# Side-chain replacements in a minibinder against a DUF1934 protein

The target was a DUF1934 domain-containing protein from Fructilactobacillus: MPHKLPSQPVHIEGETILHQAGEEEHYRFSAVGQLVQLGTTVYLRFNEDNEEAVPVTYKIDGPNSLRISRRGESQLTLQLIAGQRTQNVDVTPYGKLQIAAEATAVETEFDLADLRGTVSADYRIFTDDEEVGNHQIRLQFYR

The starting design was a minibinder of 70 residues: NKKESPKEKRIKEKLLEISEKMRNSPITEAEEIIETMEALIEIIRESEDPGVKLFATSLAIKLYKELEAQ

Structure prediction before any mutation:
């Protein structure tokens, strides 16, 4: 029987910085979420601290890869792979938005024995081959 | 908890209206393209929702490319 399949609660603190349309916007959040480890893959699951309590999942499958799923009014799955351009779709009330992402950095440092770690990503966002945003994500979790 | 403002709700309704109009028929007249782009730019400036800003930006880019092709 697998030794460790149940989720473990962790405190999650995060920040997203968006540079879009000539503006810089900061989104900070704090949550109690769940960490699930399946082999070498780590999942962090939490809800945003807003009235919709939007479910968010971070999937980390190796040191240079981060997948973010956000299920709010929009259904977004964003794959970030360091040094690569990925194709992603945001399904919104206004229609589908094809998004390319170019991650210049994806970094993770985990101490799973102590249930602590950090996740960070720097990436650019494109629509119709035009750069429309430059985003930074910083997240930490701990017991 | 942060709540959506009445202004933001109106912005989302306007963006939905524009997106439906563009899906239902192409906007090809230069004056209408410019007017629609101006409305989208106002949405981008005034919205508090990054997803709304991003979608409105994508529509403005499509209209700019249409205008450029004429």
């Amino acid at each position: 029987m697998p030794h460790k399949l149940p989720s473990q609660p962790v405190h999650i603190e995060g920040e997203t910085i968006l540079h879009q349309a000539g503006e810089e916007e900061h989104y900070r959040f704090s949550a109690v979420g769940q960490l699930v480890q399946l082999g070498t893959t780590v999942y962090l699951r939490f809800n945003e601290d807003n009235e919709e309590a939007v479910p968010v999942t971070y999937k980390i499958d190796g040191p240079n890869s981060l997948r973010i799923s956000r299920r709010g009014e929009s259904q977004l799955t964003l794959q970030l792979i360091a040094g690569q351009r990925t194709q992603n779709v945001d399904v919104t009330p206004y229609g589908k938005l094809q998004i390319a992402a170019e991650a210049t950095a994806v970094e993770t440092e985990f101490d799973l024995a102590d249930l602590r770690g950090t996740v960070s990503a720097d990436y650019r966002i494109f629509t119709d081959d035009e750069e429309v945003g430059n985003h930074q994500i910083r997240l930490q979790f701990y017991r | 908890n942060k709540k959506e403002s009445p202004k933001e709700k109106r912005i989302k309704e306007k963006l939905l209206e524009i997106s439906e109009k563009m899906r239902n028929s192409p906007i090809t007249e230069a004056e209408e393209i410019i007017e629609t782009m101006e409305a989208l730019i106002e949405i981008i400036r005034e919205s508090e929702d990054p997803g709304v800003k991003l979608f409105a930006t994508s529509l403005a880019i499509k209209l700019y490319k249409e205008l450029e092709a004429q």

The site comprised several target strands and their adjoining loops. Binder helix 1 gathered around Tyr94, an aromatic residue in a target loop. Helix 3 lay across the target's nonpolar Leu97, Ile125 and Val132, while acidic target residues, including Glu25, Glu51, Glu73 and Asp128, offered partners for polar side chains. All structures were computed, and each outcome is a prediction from scoring a modeled interface, not a measurement. Each candidate was made from, and compared with, the best design so far, called the incumbent.

1. The first candidate was K3N+G51F. Lys3, in the binder's N-terminal loop, rested against target Glu51, while Gly51 in helix 3 had no steady contact. Predicted binding was essentially unchanged, and the starting design remained the incumbent. Asn3 hydrogen-bonded to target Glu51 and Phe51 lay against target Arg70, but these new contacts brought no net gain.

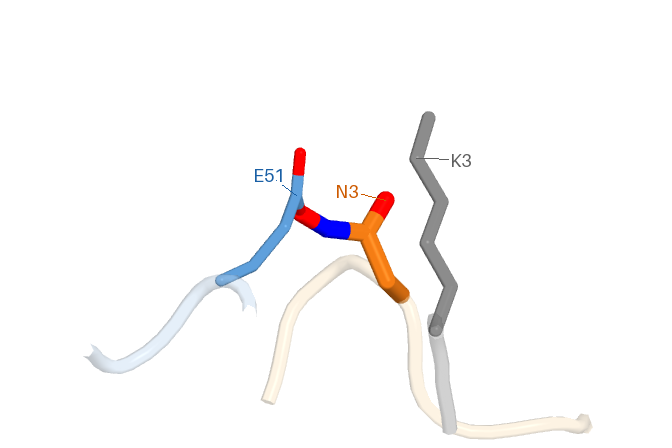
K3N beside target Glu51, with the old side chain gray, the new one orange and the target blue. The close-ups each come from a single predicted structure, whose polar contacts are dashed; the text goes by what most predictions agree on, which may be fewer bonds.

2. G51F+Y64A changed two helix 3 residues, neither of which steadily touched the target. This candidate was predicted to bind more tightly and became the incumbent. Phe51 again met target Arg70, whose flat guanidinium group suits an aromatic neighbor, while Ala64 made no steady contact. Binder Lys65 gained packing against target Glu130, and binder Leu54 lost target Ile125. Since G51F had brought no gain alongside K3N, the ring alone could not be credited.

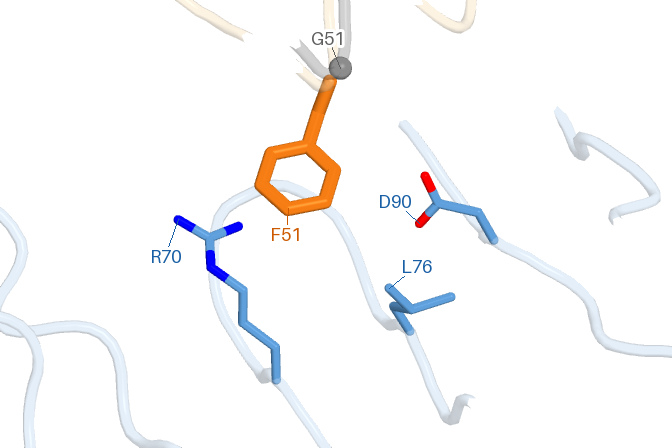
G51F with target Arg70, Leu76 and Asp90.

3. K3H+K12N+K65N replaced three binder lysines. Lys3 grazed target Glu51, Lys12 in helix 1 formed a salt bridge with target Glu73 and touched Tyr94, and Lys65 in helix 3 hydrogen-bonded to the target's Asp128 backbone and touched Glu130. Predicted binding was far weaker, and the incumbent stood. His3 lay against target Glu51 and Asn12 hydrogen-bonded to target Tyr94, but the salt bridge was gone and Asn65 scarcely reached the target. Removing positive charges beside an acidic surface probably contributed.

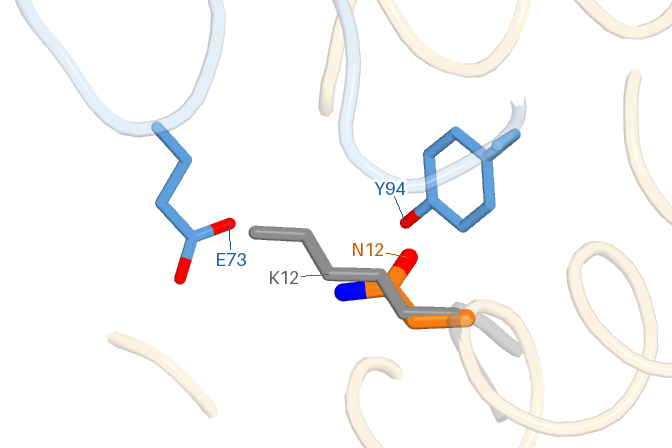
K12N with target Glu73 and Tyr94.

4. In N1M+T57I, the outgoing Asn1 had touched target Asn50, and Thr57 in helix 3 had touched target Val132. The pair was predicted to stabilize the complex and was carried forward. Met1 packed against target Asn50 and Glu51, and the backbones of binder Met1 and Lys2 hydrogen-bonded to target Asp49. Ile57 gave target Val132 a fully nonpolar partner. A better-anchored terminus, a better hydrophobic match, or both could explain the gain.

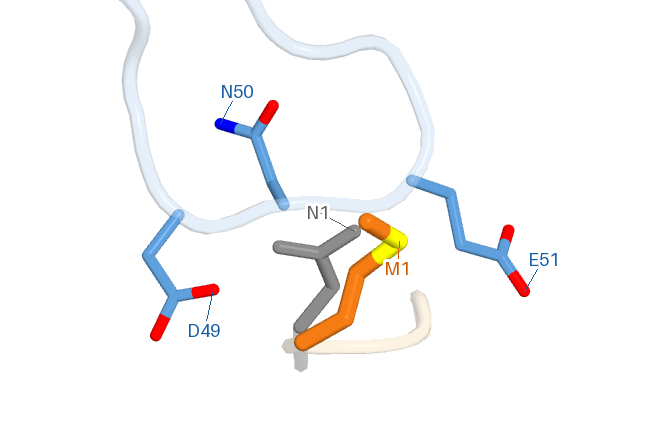
N1M beside target Asp49, Asn50 and Glu51.

5. M1N+K3N altered the binder's terminus, where Met1 lay along target residues 49 to 51 and Lys3 now formed a salt bridge with target Glu51. The candidate was inferior by the score and was dropped. Asn1 had no steady contact, Asn3 only brushed the target, and binder Lys2 lost its backbone bond to target Asp49. The two short polar side chains apparently held the terminus in place less well.

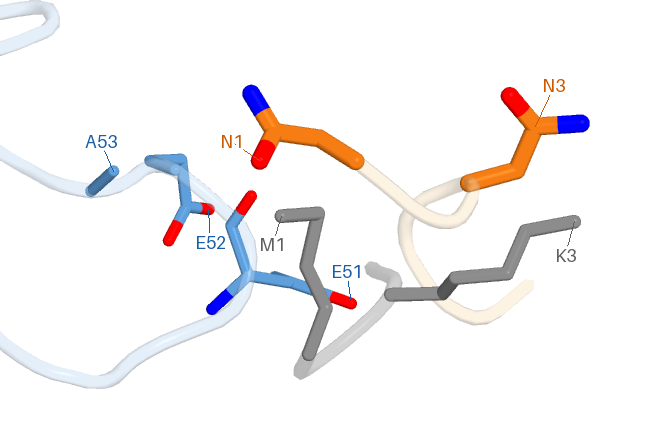
M1N+K3N near target Glu51, Glu52 and Ala53, with the old binder laid onto the new pose.

6. Next came L16A+F55L. Leu16 in helix 1 touched target Tyr94, and Phe55 in helix 3 spanned target Tyr94, Gly95 and Leu97. The replacements were predicted to weaken binding greatly and were discarded. Both smaller residues still reached Tyr94, but Leu55 missed Gly95. Binder Arg23 also lost its hydrogen bond to the Tyr94 backbone, and binder Phe51 left target Arg70. Reduced bulk around the target loop may have loosened the wider interface.

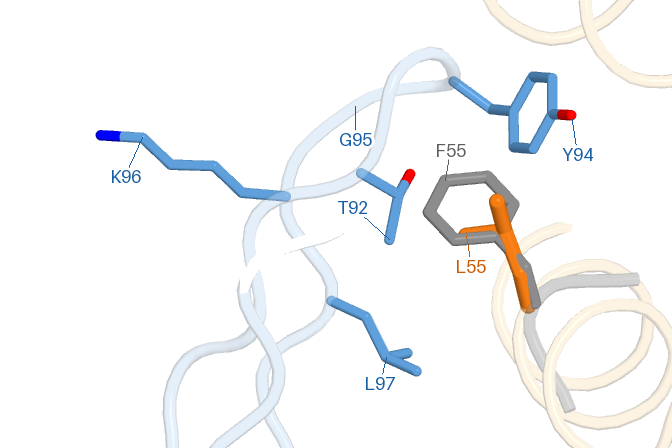
F55L with target Thr92, Tyr94, Gly95, Lys96 and Leu97.

7. A60L enlarged a helix 3 residue that had no steady target contact. Predicted binding stayed about the same, so the incumbent was retained. Leu60 found no partner either, which suggested that added hydrophobic bulk does little where it cannot reach the target.

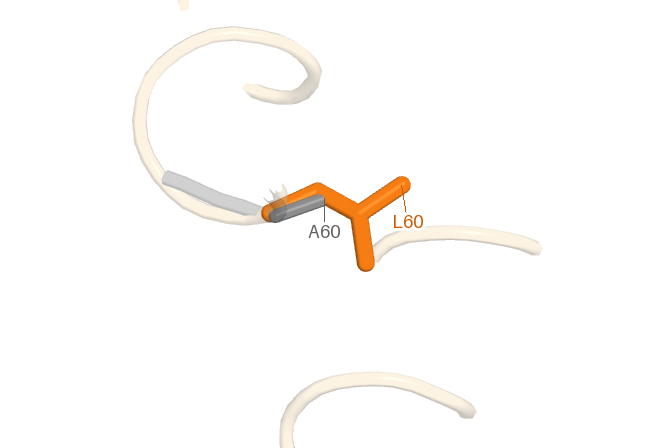
A60L, with no target residue close enough to be drawn.

8. L15F+E48D changed Leu15 in helix 1, which rested on target Tyr94, and the binder's loop residue Glu48, which grazed target Tyr27. The pair was predicted to destabilize the complex and was not kept. Both new residues retained those partners, and binder Val52 and Phe55 gained contacts with target Tyr94 and Lys96, respectively. However, Tyr94 lost its packing with binder Lys12 and its backbone hydrogen bond with binder Ser19. The larger ring may have disturbed the fit of helix 1.

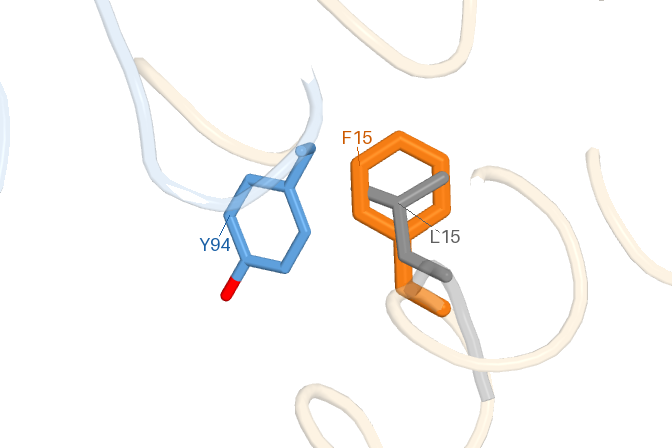
L15F beside target Tyr94.

9. S19A removed a hydroxyl from helix 1, where Ser19 touched target Tyr94 and hydrogen-bonded to its backbone. The candidate was comparable by the score, and the incumbent stayed. Ala19 kept the packing, and binder Val52 also met Tyr94. The hydrogen bond therefore seemed dispensable, or was offset by the added packing.

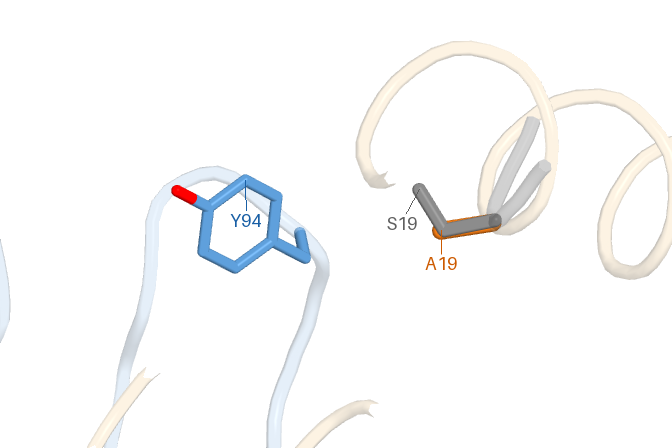
S19A beside target Tyr94.

10. In L16V+F51Y, the binder's outgoing Leu16 and Phe51 had contacted target Tyr94 and Arg70, respectively. This candidate was predicted to bind more weakly and was set aside. Val16 still touched Tyr94, and Tyr51 reached target Leu76 as well as Arg70, but binder Leu54 lost target Val132. Shortening residue 16 had now accompanied two losses, although the added hydroxyl at position 51 might also have shifted helix 3.

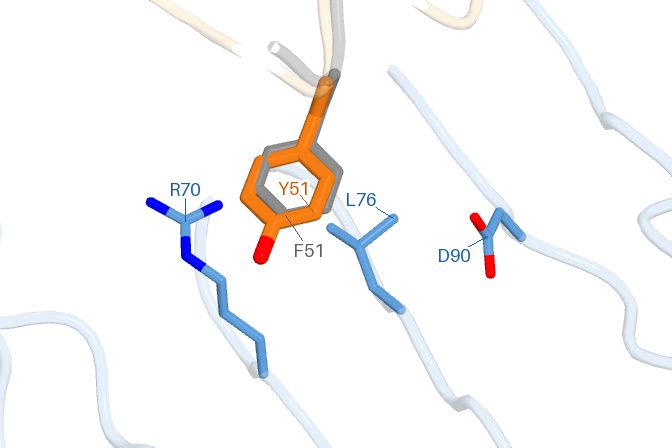
F51Y with target Arg70, Leu76 and Asp90.

11. K3I replaced the binder lysine that both packed against target Glu51 and formed a salt bridge with it. Predicted binding was stronger, making this candidate the incumbent. Ile3 kept the packing without the charge, and binder Met1 gained packing against target Asp49. An exposed salt bridge is often worth little in water, and the stiffer, β-branched isoleucine may have favored an extended terminus along the target loop.

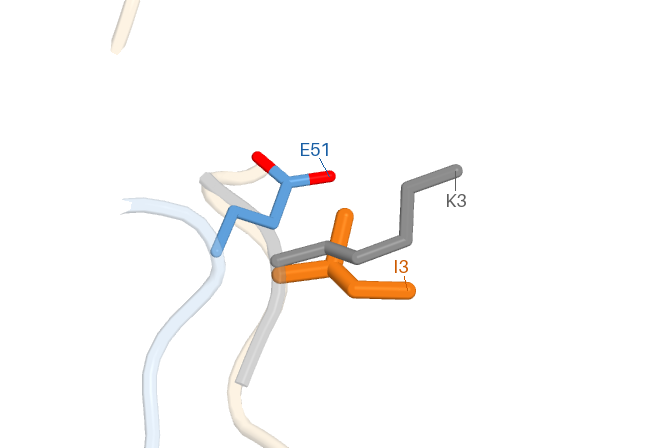
K3I beside target Glu51.

12. S19A+E35K+F51H made one replacement in each helix. Ser19 hydrogen-bonded to the target's Tyr94 backbone, Glu35 had no steady contact, and Phe51 lay against target Arg70. The combination was predicted to strengthen binding, and all three were carried forward. Ala19 and His51 packed against the same partners as before, while Lys35 stayed off the interface, so the contacts did not explain the gain. S19A alone had been neutral, which pointed toward the other replacements or the combination. A more positive binder may have suited the acidic site.

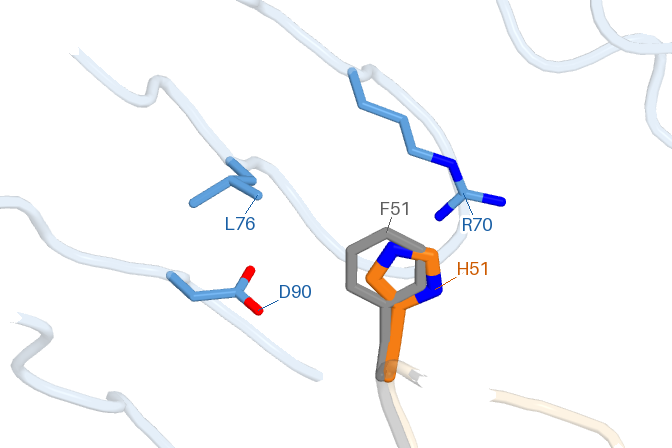
F51H with target Arg70, Leu76 and Asp90.

13. I3K+K12R changed binder Ile3, which touched target Glu51, and binder Lys12, which paired with target Glu73 and lay on Tyr94. The result was inferior by the score, leaving the incumbent in place. Lys3 still met Glu51, but binder Met1 and Lys2 lost contacts with the target loop, and Arg12 hardly reached either of the lysine's partners. Undoing the favorable K3I probably explained part of the loss, so the arginine's share was uncertain.

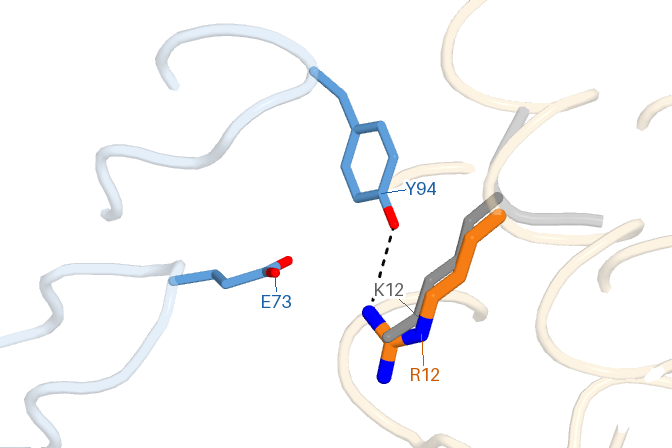
K12R with target Glu73 and Tyr94.

14. L15K put a lysine in helix 1 where leucine had rested against target Tyr94. It was predicted to destabilize the complex severely and was rejected. The model could not place this binder reliably, so no new contacts could be read. A plausible cause was the cost of putting a charged group into the nonpolar packing around the tyrosine ring.

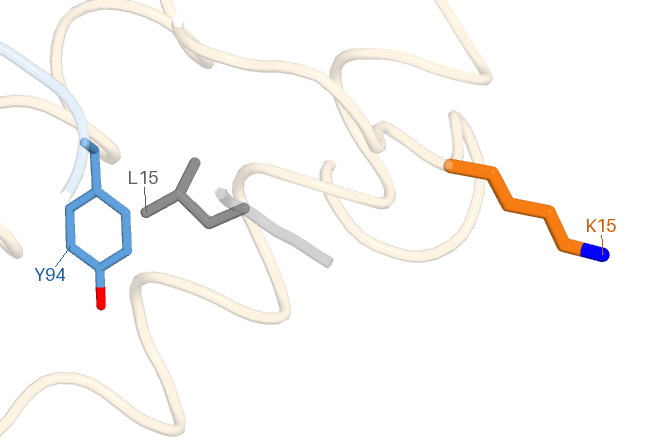
L15K beside target Tyr94, with the variant laid onto the earlier design's pose.

15. In M1N+K12R, the outgoing Met1 had covered target Asp49, Asn50 and Glu51, and Lys12 had engaged target Glu73 and Tyr94. Predicted binding was weaker, and neither replacement was kept. Asn1 hydrogen-bonded to the target's Asn50 backbone, but binder Lys2 lost its backbone bond to Asp49 and binder Ile3 left Glu51. Arg12 kept the salt bridge but not the Tyr94 contact. Both M1N candidates had thus lost the same backbone bond, suggesting that methionine helped to align the terminus.

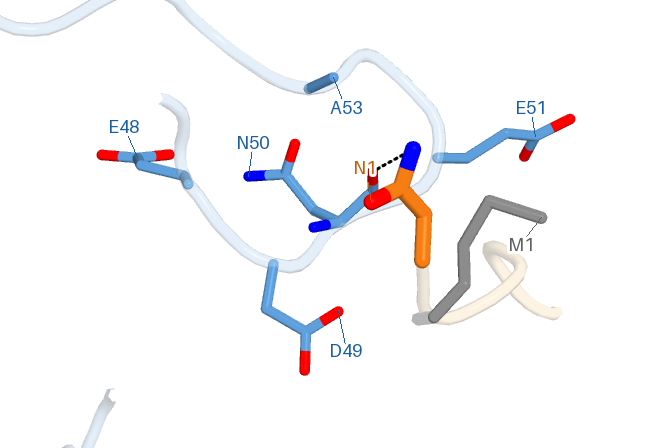
M1N with target Glu48, Asp49, Asn50, Glu51 and Ala53.

16. I3S+L54E exchanged two nonpolar binder residues: Ile3, against target Glu51, and Leu54 in helix 3, against target Leu97 and Val132. The candidate was predicted to bind far more weakly and was discarded. Glu54 still touched Leu97 but lost Val132 and sat near the like charge of target Asp90. Ser3 made only glancing contact, and the terminus lost its backbone bonds to target Asp49. Charge repulsion, an acid in a nonpolar patch and a loosened terminus could all have contributed.

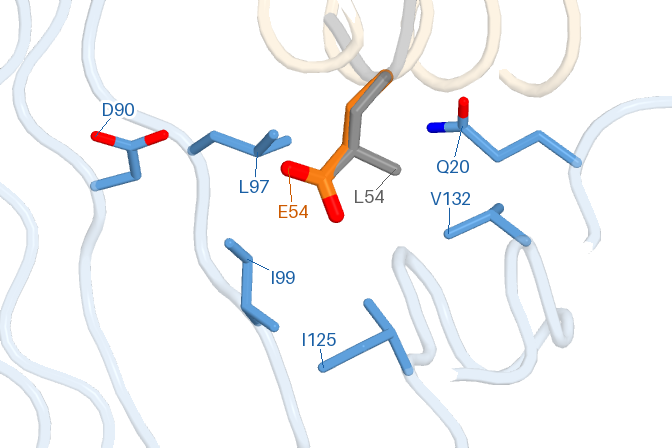
L54E among target Gln20, Asp90, Leu97, Ile99, Ile125 and Val132.

17. L16Y+I61V changed Leu16, which touched target Tyr94, and Ile61 in helix 3, which touched target Glu130. Predicted binding was little altered, and the incumbent was retained. Tyr16 reached target Pro93 as well as Tyr94, and Val61 kept its partner. Binder Ile57 gained target Gln20, while binder Met1 lost its packing on target Asp49. Either both replacements were tolerated or their effects canceled.

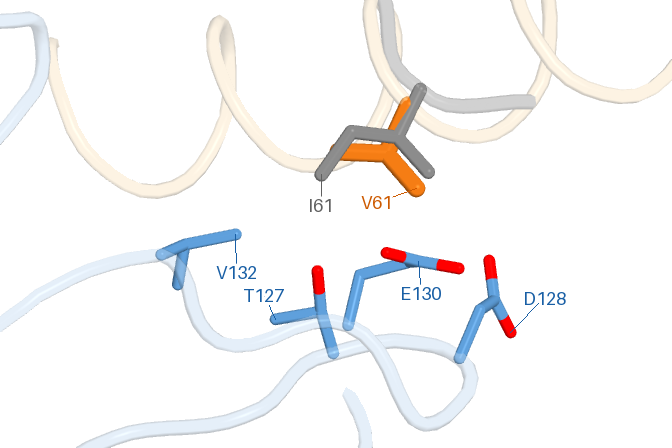
I61V with target Thr127, Asp128, Glu130 and Val132.

The best design overall was candidate 12, which differed from the start by N1M+K3I+S19A+E35K+G51H+T57I+Y64A. It was predicted to bind far more tightly than the starting design, and its interface was modeled with confidence.

Its sequence was: MKIESPKEKRIKEKLLEIAEKMRNSPITEAEEIIKTMEALIEIIRESEDPHVKLFAISLAIKLAKELEAQ

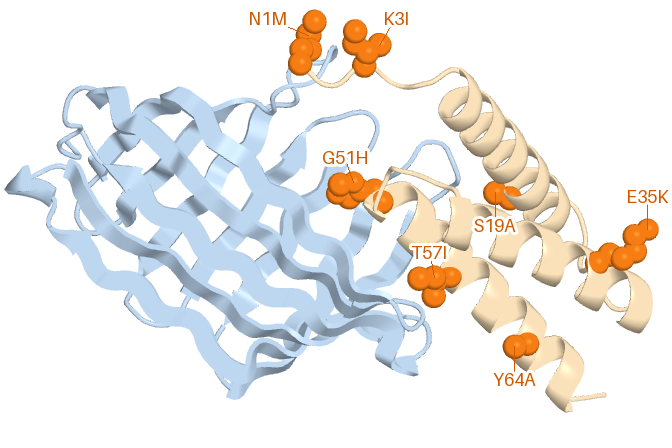
The whole final complex, with the target pale blue, the binder pale orange and the side chains that differ from the start as orange spheres.

The predictions favor a binder that surrounds target Tyr94 with nonpolar side chains, supplied here by Leu15, Leu16, Ala19 and Phe55, while binder Arg23 bonds to the tyrosine's backbone. On helix 3, they favor hydrophobic Leu54 and Ile57 over the target's Leu97 and Val132 patch, and a ring such as histidine or phenylalanine at position 51 beside target Arg70. Binder lysines 12, 53, 62 and 65 pair with target Glu73, Glu25, Asp128 and Glu130, respectively, although positions 53 and 62 were never varied. At the binder's terminus, Met1 and Ile3 appear to support backbone pairing with target residues 49 to 51.

The predictions argue most directly against lysine at binder position 15, and they prefer isoleucine to lysine at position 3 despite the lost salt bridge. With less certainty, because the replacements came in combinations, they also disfavor an acid at 54, smaller residues at 16 and 55, phenylalanine at 15, tyrosine at 51, asparagine at 1, and giving up lysine at 12 or 65.